# A nanobody against a Thalassococcus DUF6314 protein

This site on a DUF6314 domain-containing protein from Thalassococcus poses a problem of mixed chemistry. Its strands present aliphatic and aromatic side chains among charged ones, so a binder must cover nonpolar surface without leaving buried polar groups unpaired. All structures and outcomes here are computational predictions, untested by experiment.

Target sequence: MGASETKSRPQQTDVPTSLGDFVGRWVLSRRINDRLTGQIGRVSGVLIMSECPEGLSYREEVTVQIPGQPAMDGTREYLWKDAGDSVDVHFSDGRFFHRFKLGQATPHAEHWCDPDQYDVEYDFKDWPVWGATWIVKGPRKDYKMSSLLVKEARRKEAGGT

Starting nanobody: QVQLVESGGGLVQPGGSLRLSCAASGSTFEIDLMGWYRQAPGEQRESVASMTSSGVINYADSVKGRFTISRDNAKNTVALQMNSLKPEDTAVYYCHAVELIYSINFHYWGQGTQVTVSS

Predicted structure:
């Protein structure tokens, strides 16, 4: 049947509705437009979302390419906690970062980290392909970064080396 | 590339004091965290003390009240005042820094400086 059943509820697979929907490994690509330096940076790697006692461990393992510099490997870590119809995102040291709604196509959030303003919009319109766009502004920061996350393809059946 | 240079290690008697210093150079971005780790022979490297650029400080329980971390953000230097030293503090001490580039953490380590507490 090509058409969905006509139900009073929206189709549950159109957007993430629970923390567990994020579990797994995701191929990550990111573009950074730094308006302060005029540089365009690129980030590639993986996002690993793993269950842990407090919720979901968020770990990026990435290579950053900035023009005129060698490629650099780094990490970005958060803790995602279940907050009912929302996700609470915490820094790795436990401080609250932001909250975004589940069940929405483009939820947004913000965080004031004096003197910098962080604004994010998540994009779940093509779930399970998803993204996040950050806009960061402060006295010494002015950049936009947009991430695309695609579920990692099934493991090669040849044996994992 | 960030380079970290430590100084101030040495040999001291139990109950004595030492001051370690570390300077970071070559940074083009914010150095968010600076601190000290140590590693004794046959043991895992452990955090001793850390301080964020905003002044948030953490100490290992084993050194609280005896060690004091301080930081000069303008010079990107960090220091560790170590008082009431014990033989158990004997280790190689490593300066550690985290450079934050577009919210991504990049970790840097010094070469280490030996601290030996013995009679």
């Amino acid at each position: 049947m090509g058409a969905s059943e006509t139900k009073s509820r929206p189709q549950q697979t159109d957007v993430p509705t629970s923390l567990g929907d994020f579990v797994g490994r995701w191929v990550l690509s990111r573009r950074i437009n730094d308006r302060l330096t005029g540089q365009i940076g690129r980030v590639s790697g993986v996002l690993i979302m793993s269950e842990c006692p407090e919720g979901l461990s968020y770990r990026e393992e990435v290579t950053v390419q900035i023009p005129g510099q060698p490629a650099m490997d780094g990490t970005r870590e958060y803790l995602w906690k279940d907050a009912g119809d929302s996700v609470d995102v915490h820094f790795s040291d436990g401080r609250f970062f932001h909250r975004f709604k589940l069940g929405q196509a483009t939820p947004h959030a913000e965080h004031w980290c004096d003197p910098d303003q962080y604004d994010v919009e998540y994009d779940f319109k093509d779930w399970p392909v998803w993204g996040a766009t950050w806009i960061v502004k402060g006295p010494r920061k002015d950049y936009k970064m947009s991430s695309l996350l695609v579920k990692e393809a099934r493991r090669k059946e040849a044996g994992g080396t | 590339q960030v380079q970290l240079v430590e100084s101030g290690g040495g040999l001291v008697q139990p109950g004595g004091s030492l001051r370690l210093s570390c300077a970071a150079s070559g940074s083009t971005f914010e150095i968010d965290l600076m601190g000290w780790y140590r590693q004794a022979p046959g043991e895992q490297r452990e955090s001793v003390a850390s301080m964020t650029s905003s002044g948030v400080i953490n100490y290992a329980d084993s050194v609280k009240g005896r060690f004091t971390i301080s930081r000069d953000n303008a010079k990107n230097t960090v220091a560790l005042q170590m008082n009431s030293l014990k033989p158990e503090d004997t280790a190689v001490y490593y300066c550690h820094a985290v450079e934050l580039i577009y919210s991504i953490n990049f970790h840097y380590w010094g070469q280490g400086t030996q601290v030996t507490v013995s009679s």

Numbering runs sequentially along each chain, not by an antibody scheme. The starting design contacts the target through CDR3, from Ile101 to Phe106. Each candidate carries changes to the best binder so far, called the reference.

## The strand pairing and nearby charges

With D32Y/N105D, predicted affinity for the target rises, and this candidate becomes the reference. In CDR1, Tyr32 grazes target Asp93, where the old aspartate had no steady contact. In CDR3, Asp105 keeps the asparagine's backbone hydrogen bond to target Thr75. These small differences do not clearly explain the gain.

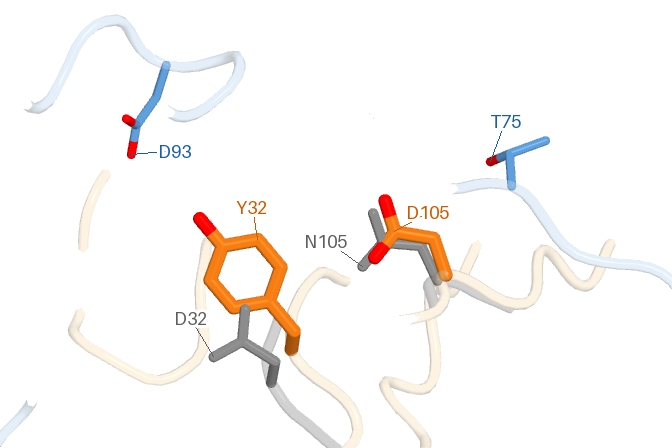
D32Y/N105D near target Thr75 and Asp93, with old side chains in gray, new ones in orange and target residues in blue. Dashes in these pictures mark polar contacts in a single prediction; the text counts only contacts that most of the models share.

Set against the reference, L100E/S103L is predicted to bind tighter and is carried forward. Leu100 had no steady partner, whereas Glu100 forms a salt bridge with target Lys141. Ser103 rested only on target Arg76; Leu103 adds a backbone hydrogen bond there and reaches Tyr118, Trp134 and Met145. Binder Asp105 now also pairs with Arg76. Both charge pairing and nonpolar burial plausibly contribute.

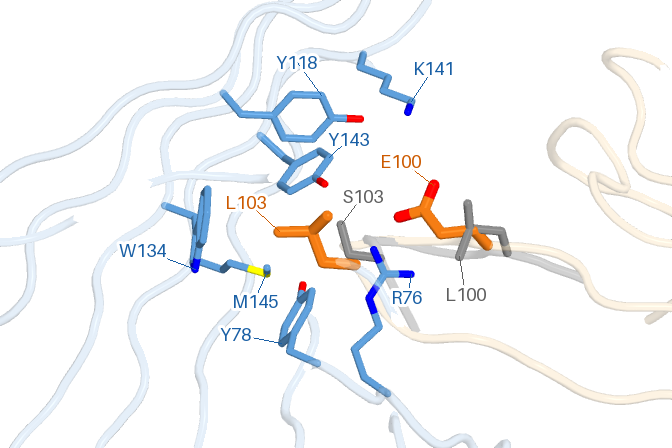
L100E/S103L with target Arg76, Tyr118, Trp134, Lys141 and Met145.

## The middle of CDR3

Y102Q/I104F is a far worse predicted binder than the reference. Tyr102 lay against target Ile32, Asp34 and Tyr143, hydrogen bonding to Asp34, while Ile104 sat on target Val43, Val62 and Gly74. The candidate cannot be placed reliably, so lost ring packing and crowding by phenylalanine are only possibilities.

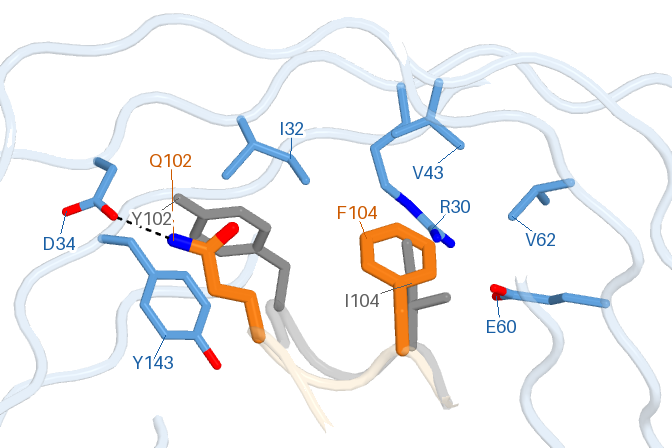
Y102Q/I104F with target Ile32, Asp34, Val43, Val62 and Tyr143.

Versus the reference, Y102R/L103V/Y108T is expected to bind far worse. It replaces the ring beside target Asp34, shortens the side chain reaching target Trp134, and removes a tyrosine that brushed target Met72. No dependable binding mode emerges to show which matters.

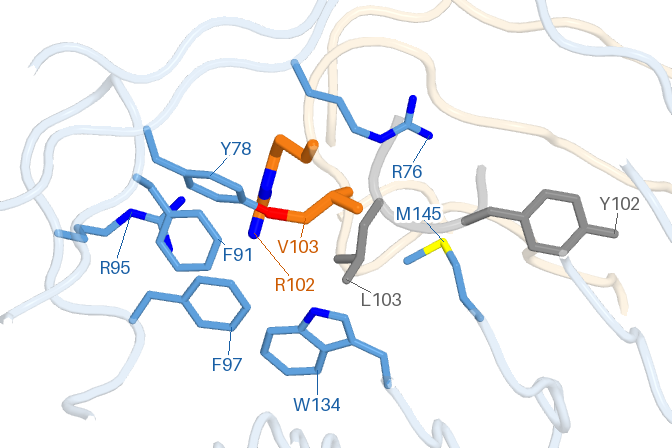
Y102R/L103V with target Arg76, Phe97, Trp134 and Met145.

With L103Y/D105S, modelled affinity falls steeply. Tyr103 meets target Phe91, Phe97 and Tyr118 but gives up leucine's contacts with Arg76, Trp134 and Met145, suggesting that the rigid ring sits differently. Ser105 keeps the backbone bond to target Thr75, but the salt bridges to target Arg76 and Lys141 both disappear.

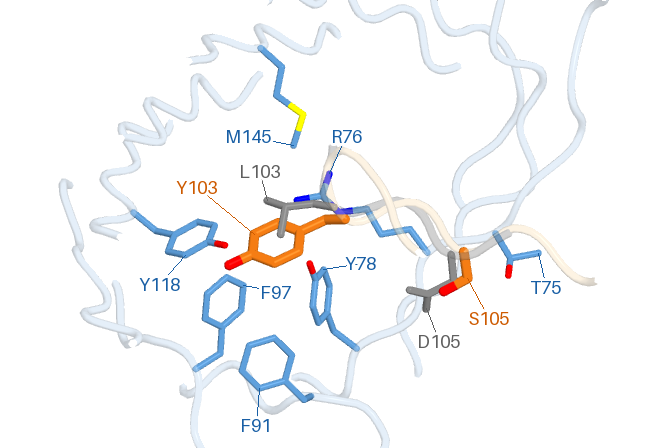
L103Y/D105S with target Thr75, Arg76, Phe91, Phe97 and Tyr118.

Between I104Y/F106N and the reference, the candidate is predicted to bind far more weakly. Tyr104 touches more of the target than isoleucine did and hydrogen bonds to its Arg30 and Glu60. Asn106 bonds to the backbone of target Asp73 but loses phenylalanine's packing across Val64, Met72, Asp73 and Gly74. The new polar contacts may not repay that lost cover.

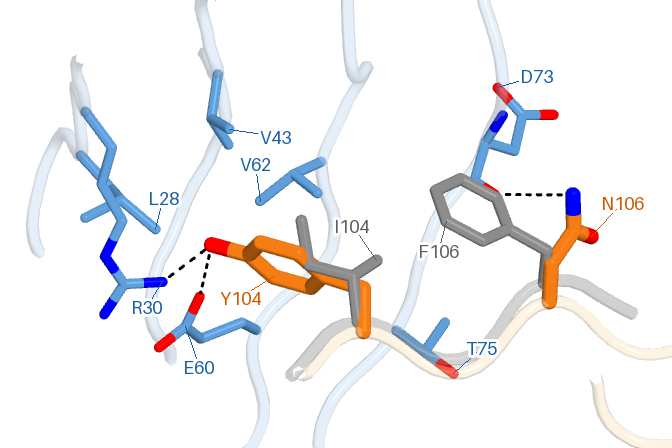
I104Y/F106N with target Arg30, Val43, Glu60, Val62 and Asp73.

Y102L/Y108P makes a much poorer binder than the reference in the prediction, and its position on the target is uncertain. Leucine cannot supply Tyr102's hydrogen bond to target Asp34. Proline removes a light touch on target Met72 and restricts the loop backbone. Either could be responsible.

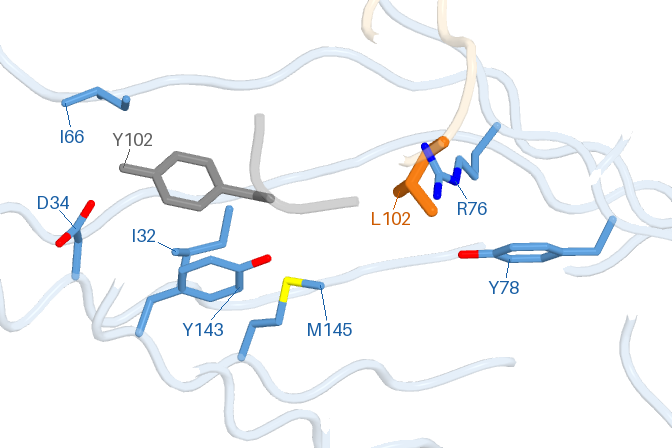
Y102L, laid onto the earlier design's pose, with target Ile32, Asp34 and Tyr143.

Compared with the reference, D105L/F106H is computed to bind much worse. His106 retains phenylalanine's packing partners and adds a hydrogen bond to the backbone of target Asp73. Leu105 still bonds to target Thr75 but cannot pair with Arg76, and binder Leu103 loses its hydrogen bond to Arg76 and its contact with target Trp134. The cost may lie there, or in burying a more polar ring.

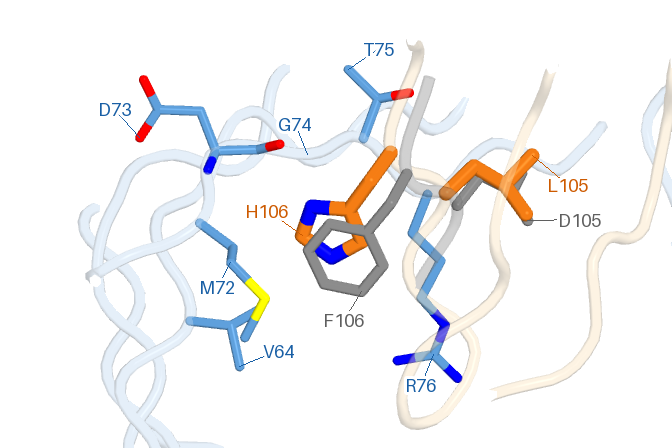
D105L/F106H with target Val64, Met72, Asp73, Thr75 and Arg76.

## CDR1 and the patch around target Trp134

With F29K/Y102R/L103G, predicted affinity stays about where it was, and the reference stands. Lys29 loses phenylalanine's slight contact with target Arg140. Arg102 forms a salt bridge with target Asp34 and still lies on Tyr143, while Gly103 keeps only the backbone bond to target Arg76. Binder Glu100 loses its salt bridge, and His107 gains a hydrogen bond to target Thr75. Gains may offset losses, but the contacts do not explain why arginine fares so much better here than alongside L103V/Y108T.

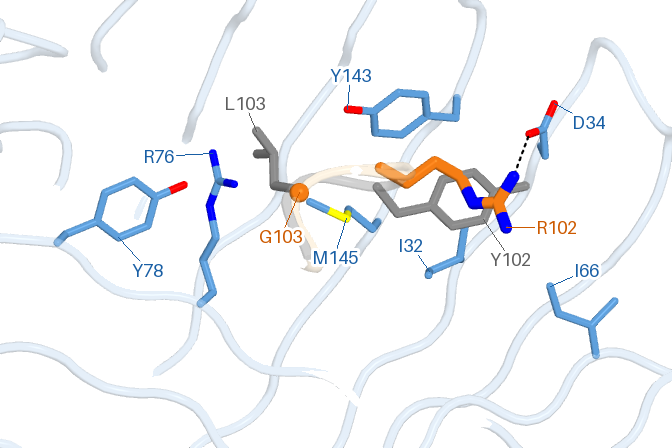
Y102R/L103G with target Asp34, Arg76, Tyr143 and Met145.

F29D/T52S/L103M is predicted to bind tighter than the reference and replaces it. Asp29 turns a glancing contact with target Arg140 into a salt bridge. Met103 keeps leucine's backbone bond and its packing on target Tyr118, Trp134 and Met145, trading packing on Arg76 for Phe97. Position 52 in CDR2 has no steady contact either way. The charge pair and methionine's flexible reach are both plausible sources of the gain.

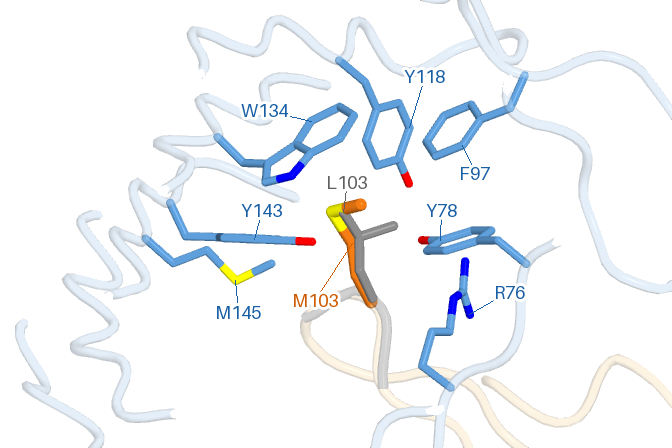
L103M with target Arg76, Phe97, Tyr118, Trp134 and Met145.

D29N/D105S/F106Y is a worse predicted binder than the reference. Neutral Asn29 and Ser105 forfeit the salt bridges to target Arg140 and Arg76, and Tyr106 lacks phenylalanine's contact with target Val64. Binder Glu100's salt bridge and Met103's backbone bond also go. Weaker charge complementarity is a likely contributor.

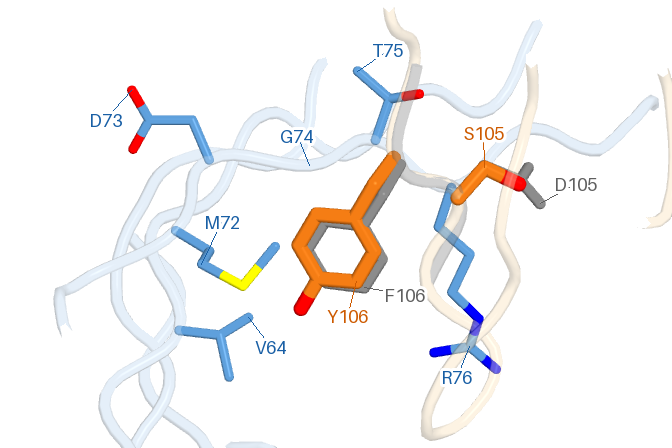
D105S/F106Y with target Val64, Met72, Thr75 and Arg76.

Versus the reference, I57A/M103Q is expected to bind about equally well and is not kept. Position 57 in CDR2 makes no steady contact before or after. Gln103 preserves most of methionine's contacts, losing target Phe97 but hydrogen bonding to Tyr143, which may be an even trade.

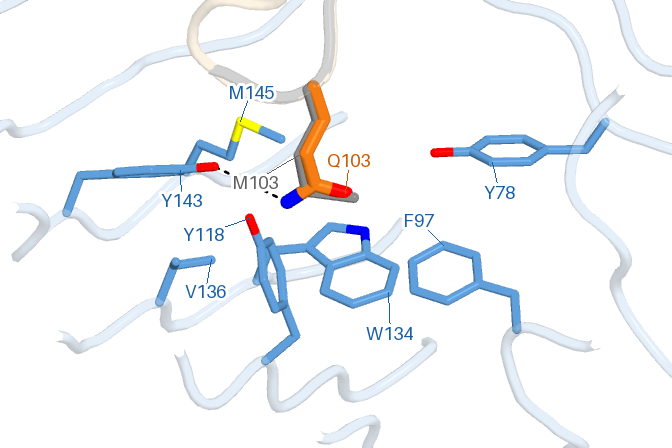
M103Q with target Phe97, Tyr118, Trp134, Tyr143 and Met145.

## The valine patch and its charged surroundings

With Y102D/I104W, computed affinity drops sharply, and no trustworthy pose remains. Aspartate would bring a like charge toward target Asp34, tyrosine's former partner. Tryptophan may be too bulky for isoleucine's place on target Val43, Val62, Val64 and Gly74.

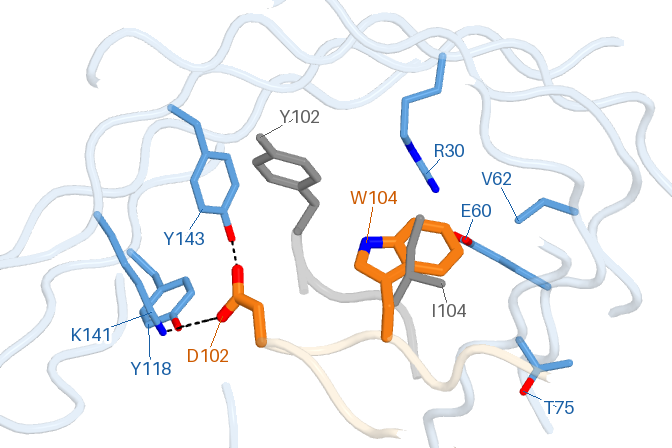
Y102D/I104W with target Arg30, Glu60, Val62 and Tyr143.

V98I/M103Q and the reference are predicted to bind about the same, so the reference stays. Neither residue at 98 steadily touches the target. Gln103 again exchanges packing on target Phe97 for a hydrogen bond to Tyr143, supporting the idea that a flexible polar side chain can stand in for methionine.

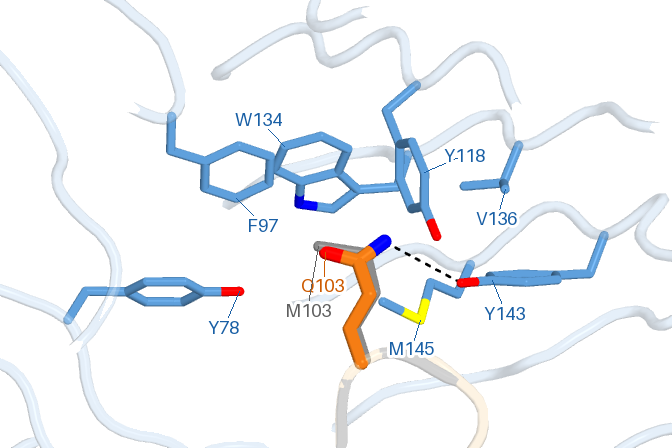
M103Q with target Phe97, Trp134, Tyr143 and Met145.

E30W/I104R/D105N is modelled as a far worse binder than the reference. Trp30 rests on target Arg140 and Lys141, replacing glutamate's salt bridge to Arg140. Arg104 pairs with target Glu60 but leaves Val43, Val64 and Gly74, and approaches the positive Arg30 and Arg76. Asn105 loses its charge pair, while binder Glu100 switches from target Lys141 to Arg76. Repulsion and lost packing probably both count.

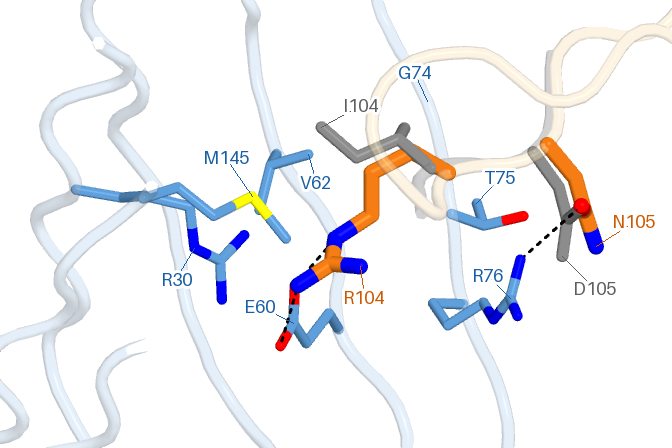
I104R/D105N with target Arg30, Glu60, Val62 and Arg76.

Against the reference, Y102R/D105E/Y108V is expected to bind worse. Arg102 pairs with target Asp34 but lacks tyrosine's contact with Ile66. Glu105 keeps both of aspartate's interactions, and Val108 loses the faint contact with target Met72. Binder Glu100 again moves from target Lys141 to Arg76. No single difference clearly accounts for the decline.

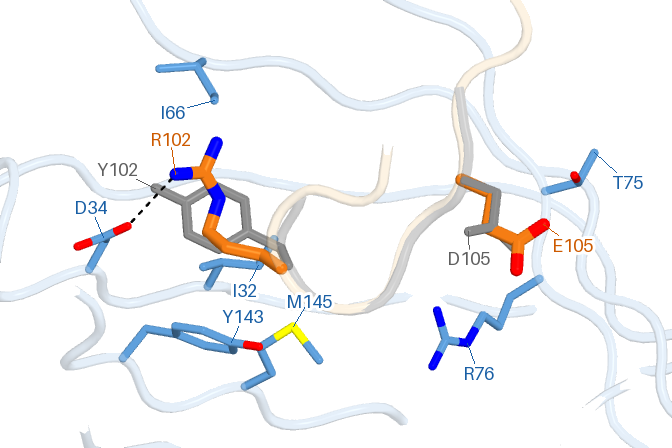
Y102R/D105E with target Asp34, Ile66, Thr75 and Arg76.

With E30T/F106Y/H107Y, predicted affinity is essentially unchanged, and the reference holds. Thr30 gives up the salt bridge to target Arg140, Tyr106 loses target Val64, and Tyr107 skims target Thr75 as histidine did. Neither lost contact appears essential here, perhaps because binder Asp29 remains available to Arg140.

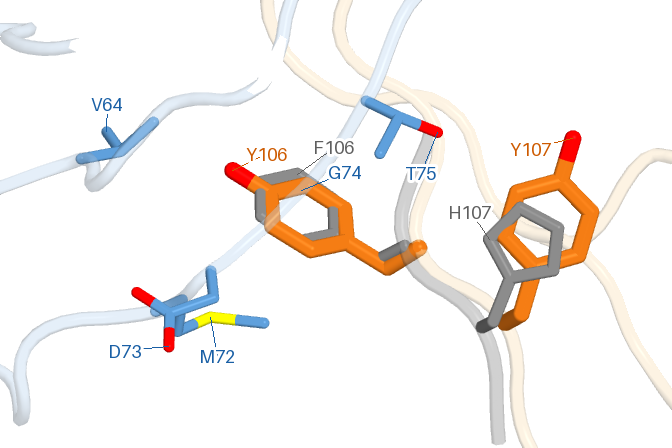
F106Y/H107Y with target Val64, Met72, Gly74 and Thr75.

## What this target wants from a binder

The best design carries F29D/D32Y/T52S/L100E/L103M/N105D when the retained changes are combined, with position 103 having begun as serine. It is predicted to bind far better than the start, with moderate confidence in its interface.

Final sequence: QVQLVESGGGLVQPGGSLRLSCAASGSTDEIYLMGWYRQAPGEQRESVASMSSSGVINYADSVKGRFTISRDNAKNTVALQMNSLKPEDTAVYYCHAVEEIYMIDFHYWGQGTQVTVSS

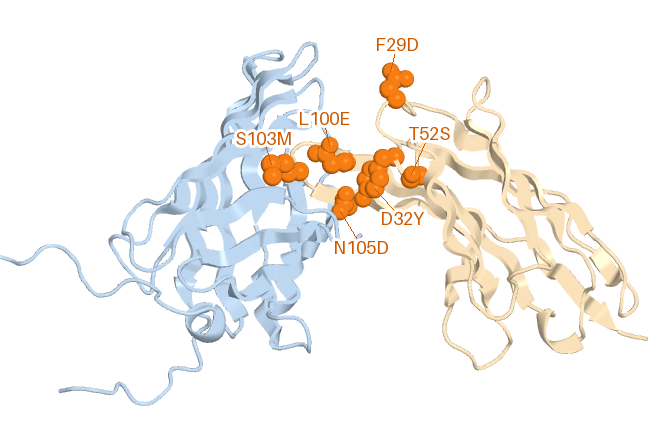
The final complex, with the target pale blue, the binder pale orange and side chains that differ from the start as orange spheres.

The predictions favor an interface carried by binder positions 102 to 106, although the changes came in groups and individual preferences are inferred. Tyr102 combines ring packing with a hydrogen bond to target Asp34, while arginine gives mixed results. Position 103 suits flexible methionine or glutamine against target Tyr118, Trp134 and Met145, though one combination tolerates glycine. Ile104 fits the target's valine patch, and position 106 favors phenylalanine, or possibly tyrosine, over target Met72 and Gly74.

Around this core, the predictions favor acidic side chains: Asp105 pairs with target Arg76 while its backbone bonds to Thr75, Glu100 meets target Lys141, and Asp29 and the apparently dispensable Glu30 meet target Arg140.

They argue against aromatics or arginine at 104, glutamine, leucine or aspartate at 102, valine or tyrosine at 103, asparagine or histidine at 106, and removing the charge at 105. Every candidate with one of these changes is predicted to bind worse, even when it adds hydrogen bonds.